# A nanobody against bacterial carbonic anhydrase

Target, a bacterial carbonic anhydrase: MHKAQALVIHCIDFRFQEMIDENLKKRGLFGKFDRISWAGASKDLQNVLNNASISLKLHEPDEIIIYEHEDCGAYEEDNSEETHRANAQNLINKLKEIKPVLKFTTQIATFDGVKEL

Starting nanobody, numbered sequentially along the chain: EVQLVESGGGLVQPGGSLRLSCAASGFTFSYRKMSWVRQAPGKGLEWIGRIYYDGTTKYNPSLKSLVTISRDNSKNTLYLQMNSLRAEDTATYYCARDSSLISKKDAYSVKAIDYWGQGTTVTVSS

Computed backbone of the complex, before any changes:
């Protein structure tokens, strides 16, 4: 069995890819995580959950790291921190129904850097 | 350091046209949504419209027929084209950078703005 340390979930938006990768490198996770890159990420709960279940089954990560990002196209006019936090929490709640002992980290990538959400 | 510098203001006759420019520096301009805002003498701030990183635009409905917002990402420049100008369009016009973490209720107002230029004055007078 090949174990990942983390499952990482973020949007496809190319503007934020470099800073997310740098954050993951600083966490020592390169080579040790599964990645889901999906348009709207936590906002598209069904598609993200379907893919997350594959990672959970195959690689049994102990931690889920969610990267929201500012100015997300899928969020249209409602890109507040509150809305991003709510969608991330919905995803967390559903993942806990699948595997209750997961650890969660939620971040938001902004043009000024990555911060805790 | 973020800088937004407007230019192209001046005196124009009623019915005339004017194009304002805004030179941006200190941030990745091509990634950011940008707005124009105006303030007529003795009046409050009025949001004109926004252009997103991909070139799509949203306008204040009361000004939509008057204005066109565009951007040239290769020159880090935001533009406001104004046509069929009226005396009531006399104002200071501000280039502005939008905050990208805003709620829908604030999205079409000056509350969405995190950085302001110095302004350029347009006077419409015969």
């Amino acid at each position: 069995m090949h174990k990942a340390q983390a499952l990482v979930i973020h949007c496809i938006d190319f503007r934020f890819q470099e800073m997310i990768d740098e954050n993951l490198k600083k966490r020592g996770l390169f080579g040790k995580f599964d990645r889901i890159s999906w348009a709207g990420a936590s906002k598209d709960l069904q598609n993200v959950l379907n893919n997350a279940s594959i990672s959970l089954k195959l690689h049994e990560p102990d931690e889920i790291i969610i990267y929201e990002h500012e100015d997300c196209g899928a969020y249209e006019e409602d890109n507040s921190e509150e809305t991003h936090r709510a969608n991330a929490q919905n995803l967390i709640n559903k993942l806990k129904e699948i595997k209750p002992v997961l650890k969660f980290t939620t971040q938001i990538a902004t043009f000024d850097g990555v911060k805790e959400l | 350091e973020v800088q937004l510098v407007e230019s192209g203001g001046g005196l124009v006759q009623p019915g005339g046209s004017l194009r304002l420019s805004c030179a941006a520096s200190g941030f990745t301009f091509s990634y950011r949504k940008m707005s124009w805002v105006r303030q007529a003498p003795g009046k409050g701030l009025e949001w004109i419209g926004r252009i997103y990183y991909d070139g799509t635009t949203k306008y204040n409905p009361s000004l939509k027929s008057l204005v066109t917002i565009s951007r040239d990402n290769s020159k880090n420049t935001l533009y406001l084209q104004m046509n069929s100008l009226r005396a009531e369009d006399t104002a200071t016009y501000y280039c502005a950078r939008d905050s990208s973490l805003i709620s829908k209720k604030d999205a079409y107002s000056v509350k969405a703005i995190d950085y302001w230029g110095q302004g350029t004055t347009v006077t419409v007078s015969s």

All structures and outcomes described here were computed rather than measured.

## CDR1 and CDR3

The first variant changed Tyr31 to Glu and Arg32 to Phe in the binder's CDR1, with Leu101 to Gln and Ser103 to Arg in CDR3. Its complex was predicted to be far looser than that of the starting design, which remained the template, meaning the best design so far.

In the template, Tyr31 lay against target Arg15 and Phe111, Arg32 also met Phe111, and Leu101 rested on target Glu70, Glu81 and Ile108. Ser103 only grazed the surface. The variant could not be placed reliably. Putting polar groups at two packing positions may have hurt, but no single mutation could be blamed.

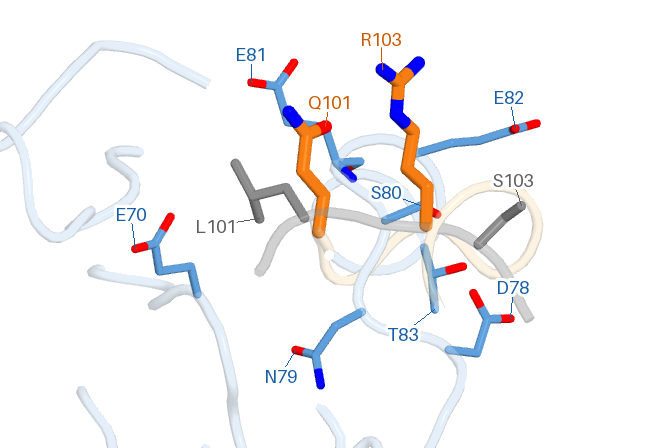
Leu101 to Gln and Ser103 to Arg, overlaid on the template's pose near target Glu70, Asp78 and Glu81, with old side chains gray, new ones orange and target residues blue. Each close-up shows one of several predicted models, with close polar atoms joined by dashes; the discussion ignores those that don't recur across predictions.

The next variant swapped two CDR1 neighbors, Tyr31 to Arg and Arg32 to Tyr. With this pair included, the binder was expected to fall far short of the template. No dependable pose emerged. The loop's composition was unchanged, so placement seemed to matter: an arginine at 31 would bring positive charge toward target Arg15, where an aromatic ring had lain.

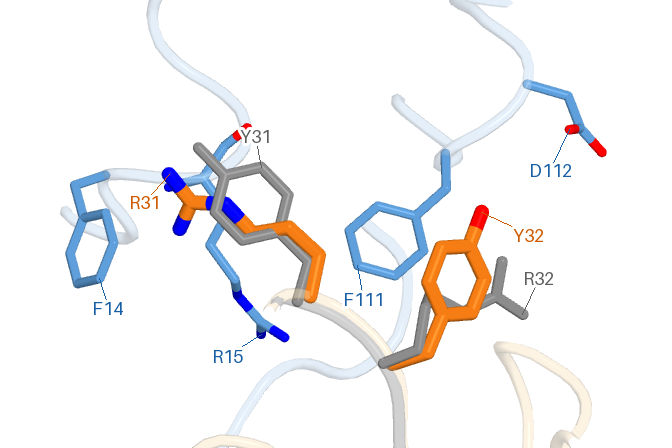
Tyr31 to Arg and Arg32 to Tyr, overlaid on the template's pose beside target Phe14, Arg15 and Phe111.

Ser100 to Arg and Tyr108 to Leu, both in CDR3, came next. Computation placed them far below the template. The small Ser100 had fitted against target Glu70 and Asp71, with a hydrogen bond between its backbone and that of Asp71, while Tyr108 had leaned on target Glu77. The variant's position was uncertain. Arginine may have been too bulky despite its complementary charge, or leucine may have been a poor substitute for the ring.

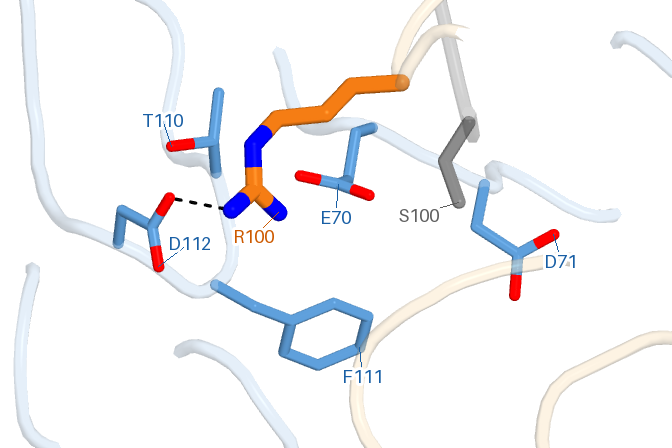
Ser100 to Arg, with target Glu70, Asp71, Thr110 and Phe111.

## CDR2 and the acidic loop

In the model, Tyr52 to Lys left the binder about as sticky toward the target as before. The tyrosine had made no consistent contact, and the lysine merely brushed target Glu76. So glancing an approach between opposite charges apparently added little, and the mutation was not carried forward.

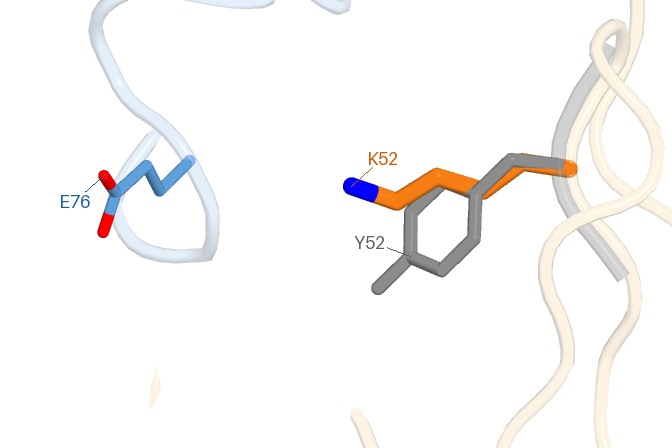
Tyr52 to Lys, beside target Glu76.

Farther along CDR2, Lys58 to Glu gave a complex predicted to be much looser than the template's. Lys58 had touched target Glu77 only lightly, yet the variant had no reliable pose. That contact alone hardly explained so large a drop. Repulsion was a plausible cause, since the new carboxylate would face the target's run of Glu76, Glu77 and Asp78.

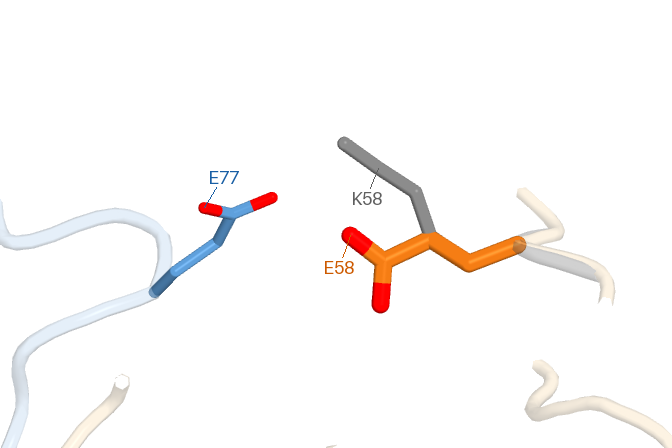
Lys58 to Glu, overlaid on the template's pose near target Glu77.

## The surfaces around target Arg15 and Glu81

Another variant paired Tyr31 to Asn with Leu101 to Phe. Carrying both, the binder was expected to underperform the template by a wide margin. Asparagine offered less surface to target Arg15 and Phe111, while phenylalanine put a rigid ring where leucine had met target Glu70, Glu81 and Ile108. Either could have been responsible, and there was no trustworthy pose to inspect.

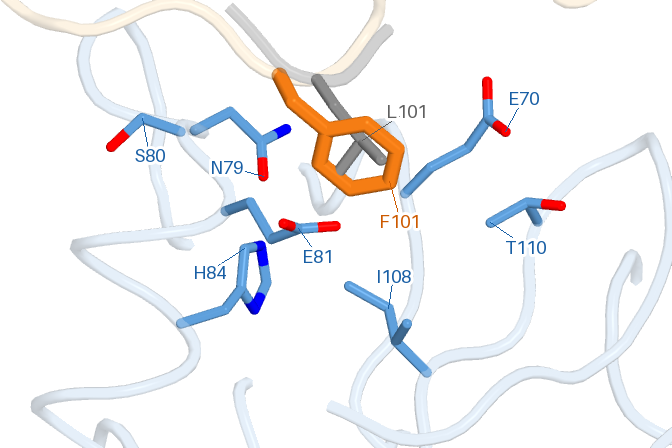
Leu101 to Phe, among target Glu70, Glu81, His84 and Ile108.

Tyr31 to Ile with Leu101 to Trp was also computed to rank far below the template. Both replacements were hydrophobic, yet the binder again found no convincing position. This suggested that at least one of the two sites depended on shape as well as nonpolar surface.

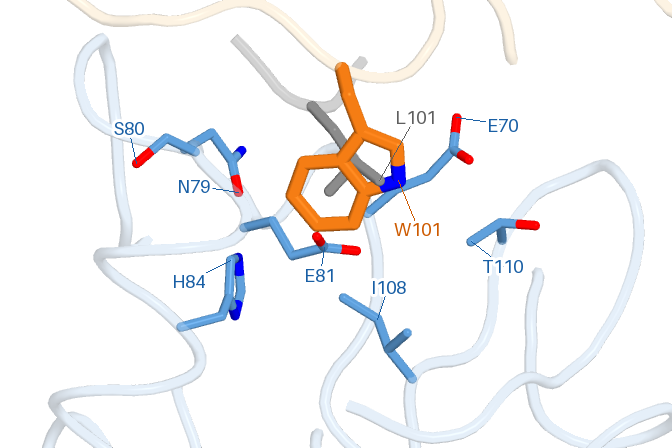
Leu101 to Trp, among target Glu70, Glu81, His84 and Ile108.

Leu101 to Gly and Ile102 to Leu, adjacent in CDR3, made the modelled binder stickier, and this variant became the template. The pose shifted. Gly101 took over the backbone hydrogen bonds to target Asn79 and Ser80 that Ile102 had made, while Leu102 lightly touched those residues and target Glu70 and Glu81. Binder Ser100 lost its contacts with target Glu70 and Asp71, and binder Tyr31 gained one with target Phe14.

Glycine's flexibility may have let the loop slide by one residue, bringing the new leucine toward the old one's site, although neither mutation was tested alone.

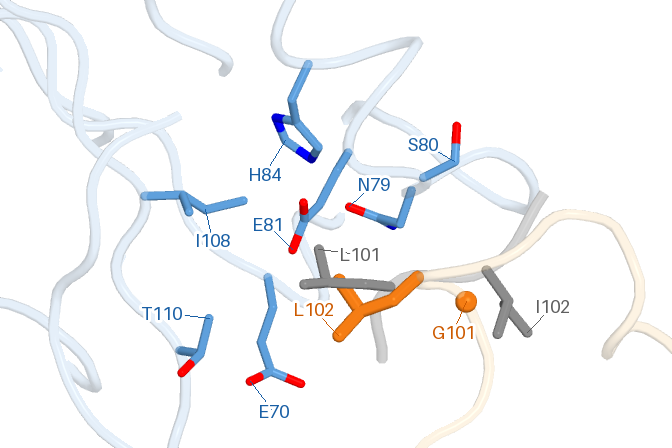
Leu101 to Gly and Ile102 to Leu, with target Glu70, Asn79, Ser80 and Glu81.

## From target Glu70 to Glu81

Lys33 to Arg in CDR1 and Tyr53 to Gln in CDR2 gave a predicted complex far looser than the new template's. Arg33 kept the salt bridge to target Asp71. Gln53 hydrogen-bonded to that same aspartate, giving up the tyrosine's packing against target Phe14 and Arg15.

In CDR3, Ser103 gained a backbone bond to target Asn79 and Lys105 met target Glu77, while Gly101 lost its bond to target Ser80. The new contacts may have been poor compensation for the aromatic packing, though the larger Arg33 could also have contributed.

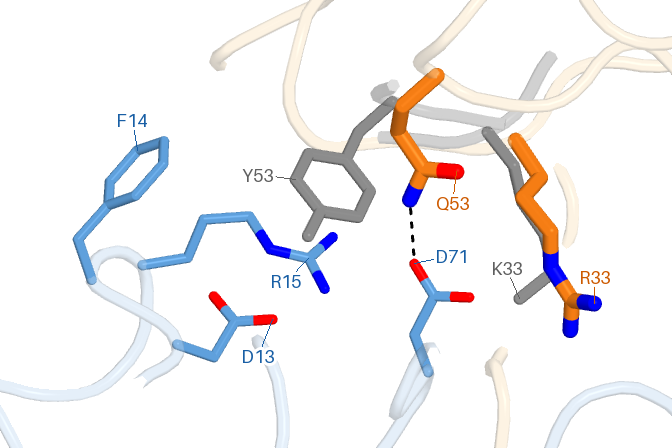
Tyr53 to Gln and Lys33 to Arg, with target Phe14, Arg15 and Asp71.

With Ala107 to Leu in CDR3, the binder was expected to outbind the template, and the mutation was carried forward. Alanine had made no lasting contact, and leucine just reached target Glu77. Binder Lys33 switched its salt bridge from target Asp71 to Glu70, and binder Tyr53 lost contact with target Phe14. These contacts did not clearly explain the gain, which may have come from how the loop settled.

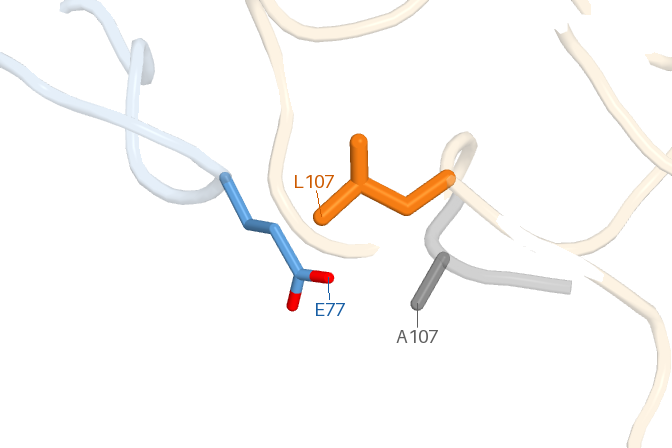
Ala107 to Leu, beside target Glu77.

The following variant combined Leu102 to Thr with the reversal Leu107 to Ala. The prediction put it far beneath the template. In that template, Leu102 had come to rest against target Glu70, Glu81 and Thr110, with a backbone hydrogen bond to Glu81. The variant could not be positioned with confidence. A shorter, more polar threonine probably covered this patch less well, but the loss of the helpful Leu107 confounded the comparison.

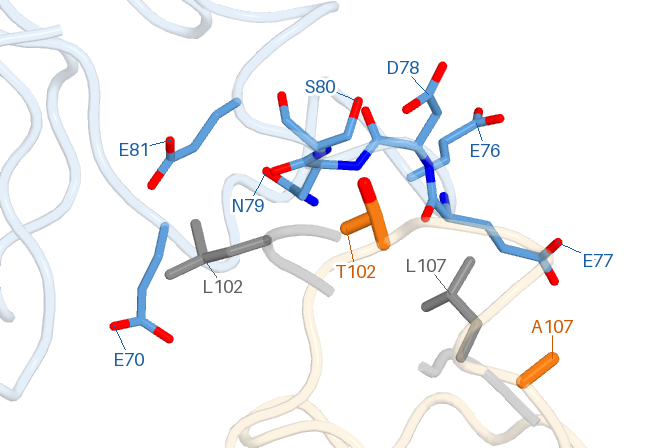
Leu102 to Thr and Leu107 to Ala, overlaid on the template's pose near target Glu70, Glu77 and Glu81.

Tyr52 to Lys, repeated on the current template, made no appreciable difference to predicted stickiness and was not kept. Tyrosine had skimmed target Asp71, and lysine skimmed both Asp71 and Glu76. Backbone bonds formed from binder Gly101 to target Asp71 and from binder Ser103 to target Asn79 and Ser80. Meanwhile, binder Lys33, Lys58 and Gly101 lost contacts with target Glu70, Glu77 and Ser80, respectively. The gains and losses may have cancelled.

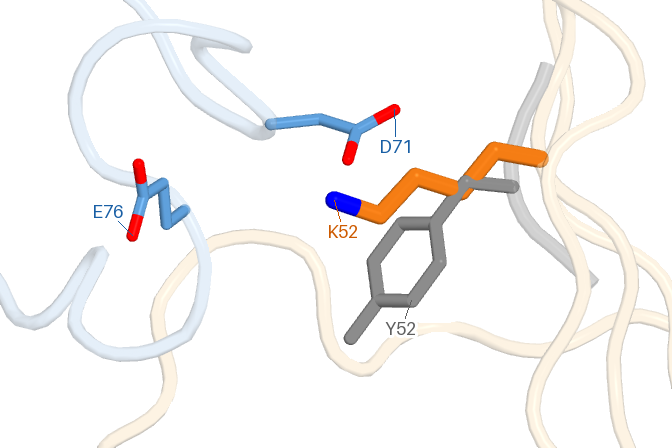
Tyr52 to Lys, near target Asp71 and Glu76.

## Target Phe111 and the surface under CDR3

With Arg32 to Gln alone, the complex was predicted to be far looser than the template's. Arg32 had lain against target Phe111, and no reliable pose was found without it. Arginine's flat, charged end can interact favorably with an aromatic ring, which the shorter, neutral glutamine may have failed to match. That reading also fitted the earlier variants with Phe or Tyr here, though only this one isolated the position.

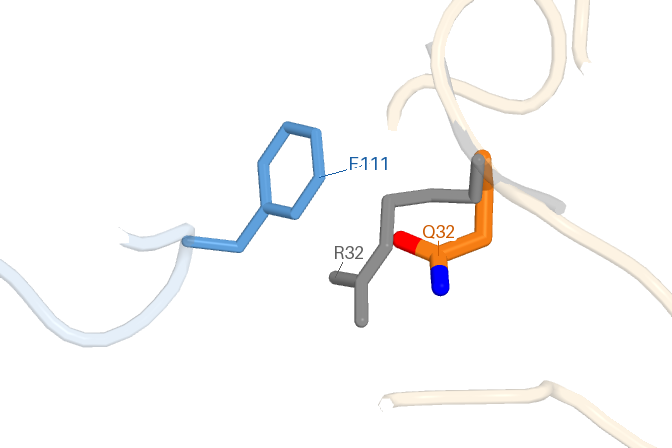
Arg32 to Gln, overlaid on the template's pose beside target Phe111.

The next variant joined Tyr52 to Lys with three CDR3 mutations: Ser103 to Arg, Lys104 to Arg and Asp106 to Tyr. Together they rendered the binder stickier in the prediction, and all four entered the template.

Lys52 now formed salt bridges with target Asp71 and Glu77 and a hydrogen bond to the backbone of Glu76. Arg104 kept the lysine's salt bridge to target Asp78 and its packing against Ser80, adding hydrogen bonds to target Ser80 and Thr83, as arginine's several donors allow. Binder positions 103 and 106 made no stable contact before or after.

Elsewhere, binder Arg50 replaced Lys58 in a salt bridge with target Glu77, and binder Leu102 reached target Ile108. Binder Lys33 traded its bridge to target Glu70 for packing against Asp71, and binder Gly101 lost its bond to target Ser80. Greater positive charge plausibly suited this acidic surface. Lys52 alone had twice been neutral, so the credit belonged to the set.

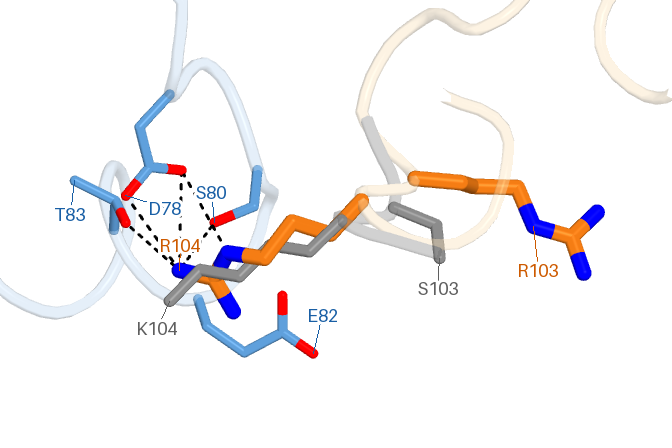
Lys104 to Arg and Ser103 to Arg, with target Asp78, Ser80, Glu82 and Thr83.

With Leu102 to Tyr, the binder was expected to underperform this template, and the mutation was dropped. Tyrosine retained the leucine's packing partners and added target Ser80 and Lys115, but lost the backbone bond to target Glu81. Binder Tyr53 regained target Phe14, and binder Arg103 formed a salt bridge with target Asp112.

However, the bridges from binder Arg50 to target Glu77 and from binder Lys52 to target Asp71 disappeared, as did binder Lys33's contact with Asp71. The larger ring may have nudged the binder away from the acidic loop.

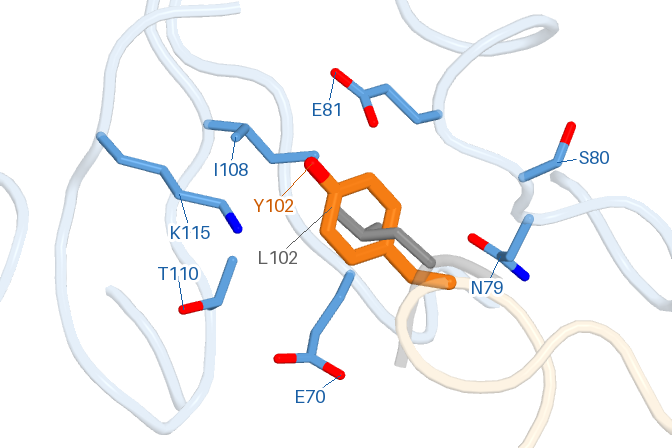
Leu102 to Tyr, among target Glu70, Ser80, Glu81, Ile108, Thr110 and Lys115.

## The interface as a whole

The best design carried Tyr52 to Lys, Leu101 to Gly, Ile102 to Leu, Ser103 to Arg, Lys104 to Arg, Asp106 to Tyr and Ala107 to Leu. It was predicted to bind far better than the starting nanobody, and its interface was modelled with confidence.

Final sequence: EVQLVESGGGLVQPGGSLRLSCAASGFTFSYRKMSWVRQAPGKGLEWIGRIKYDGTTKYNPSLKSLVTISRDNSKNTLYLQMNSLRAEDTATYYCARDSSGLRRKYLYSVKAIDYWGQGTTVTVSS

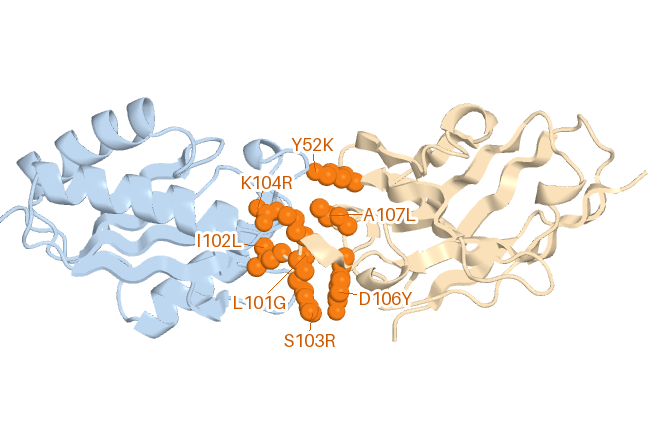
The final complex, with the target pale blue, the binder pale orange and side chains that differ from the start as orange spheres.

Against target Phe14, Arg15 and Phe111, the predictions favored keeping the binder's Tyr31, Arg32 and Tyr53. The evidence was clearest for Arg32, since the tyrosines were only changed alongside other residues. In CDR3, they favored glycine at 101 followed by a medium-sized hydrophobic Leu102 against target Glu70, Glu81, Ile108 and Thr110, with leucine over alanine at 107. Along the target's acidic loop, they favored positive side chains that donate hydrogen bonds: the binder's Lys33, Arg50, Lys52 and Arg104, with Lys52 forming its bridges only in combination.

The predictions argued against glutamate at binder position 58, glutamine at 32 and tyrosine at 102, and less directly against aromatic rings at 101 or arginine at 100. Added contacts did not ensure better predicted binding when established ones were lost in exchange.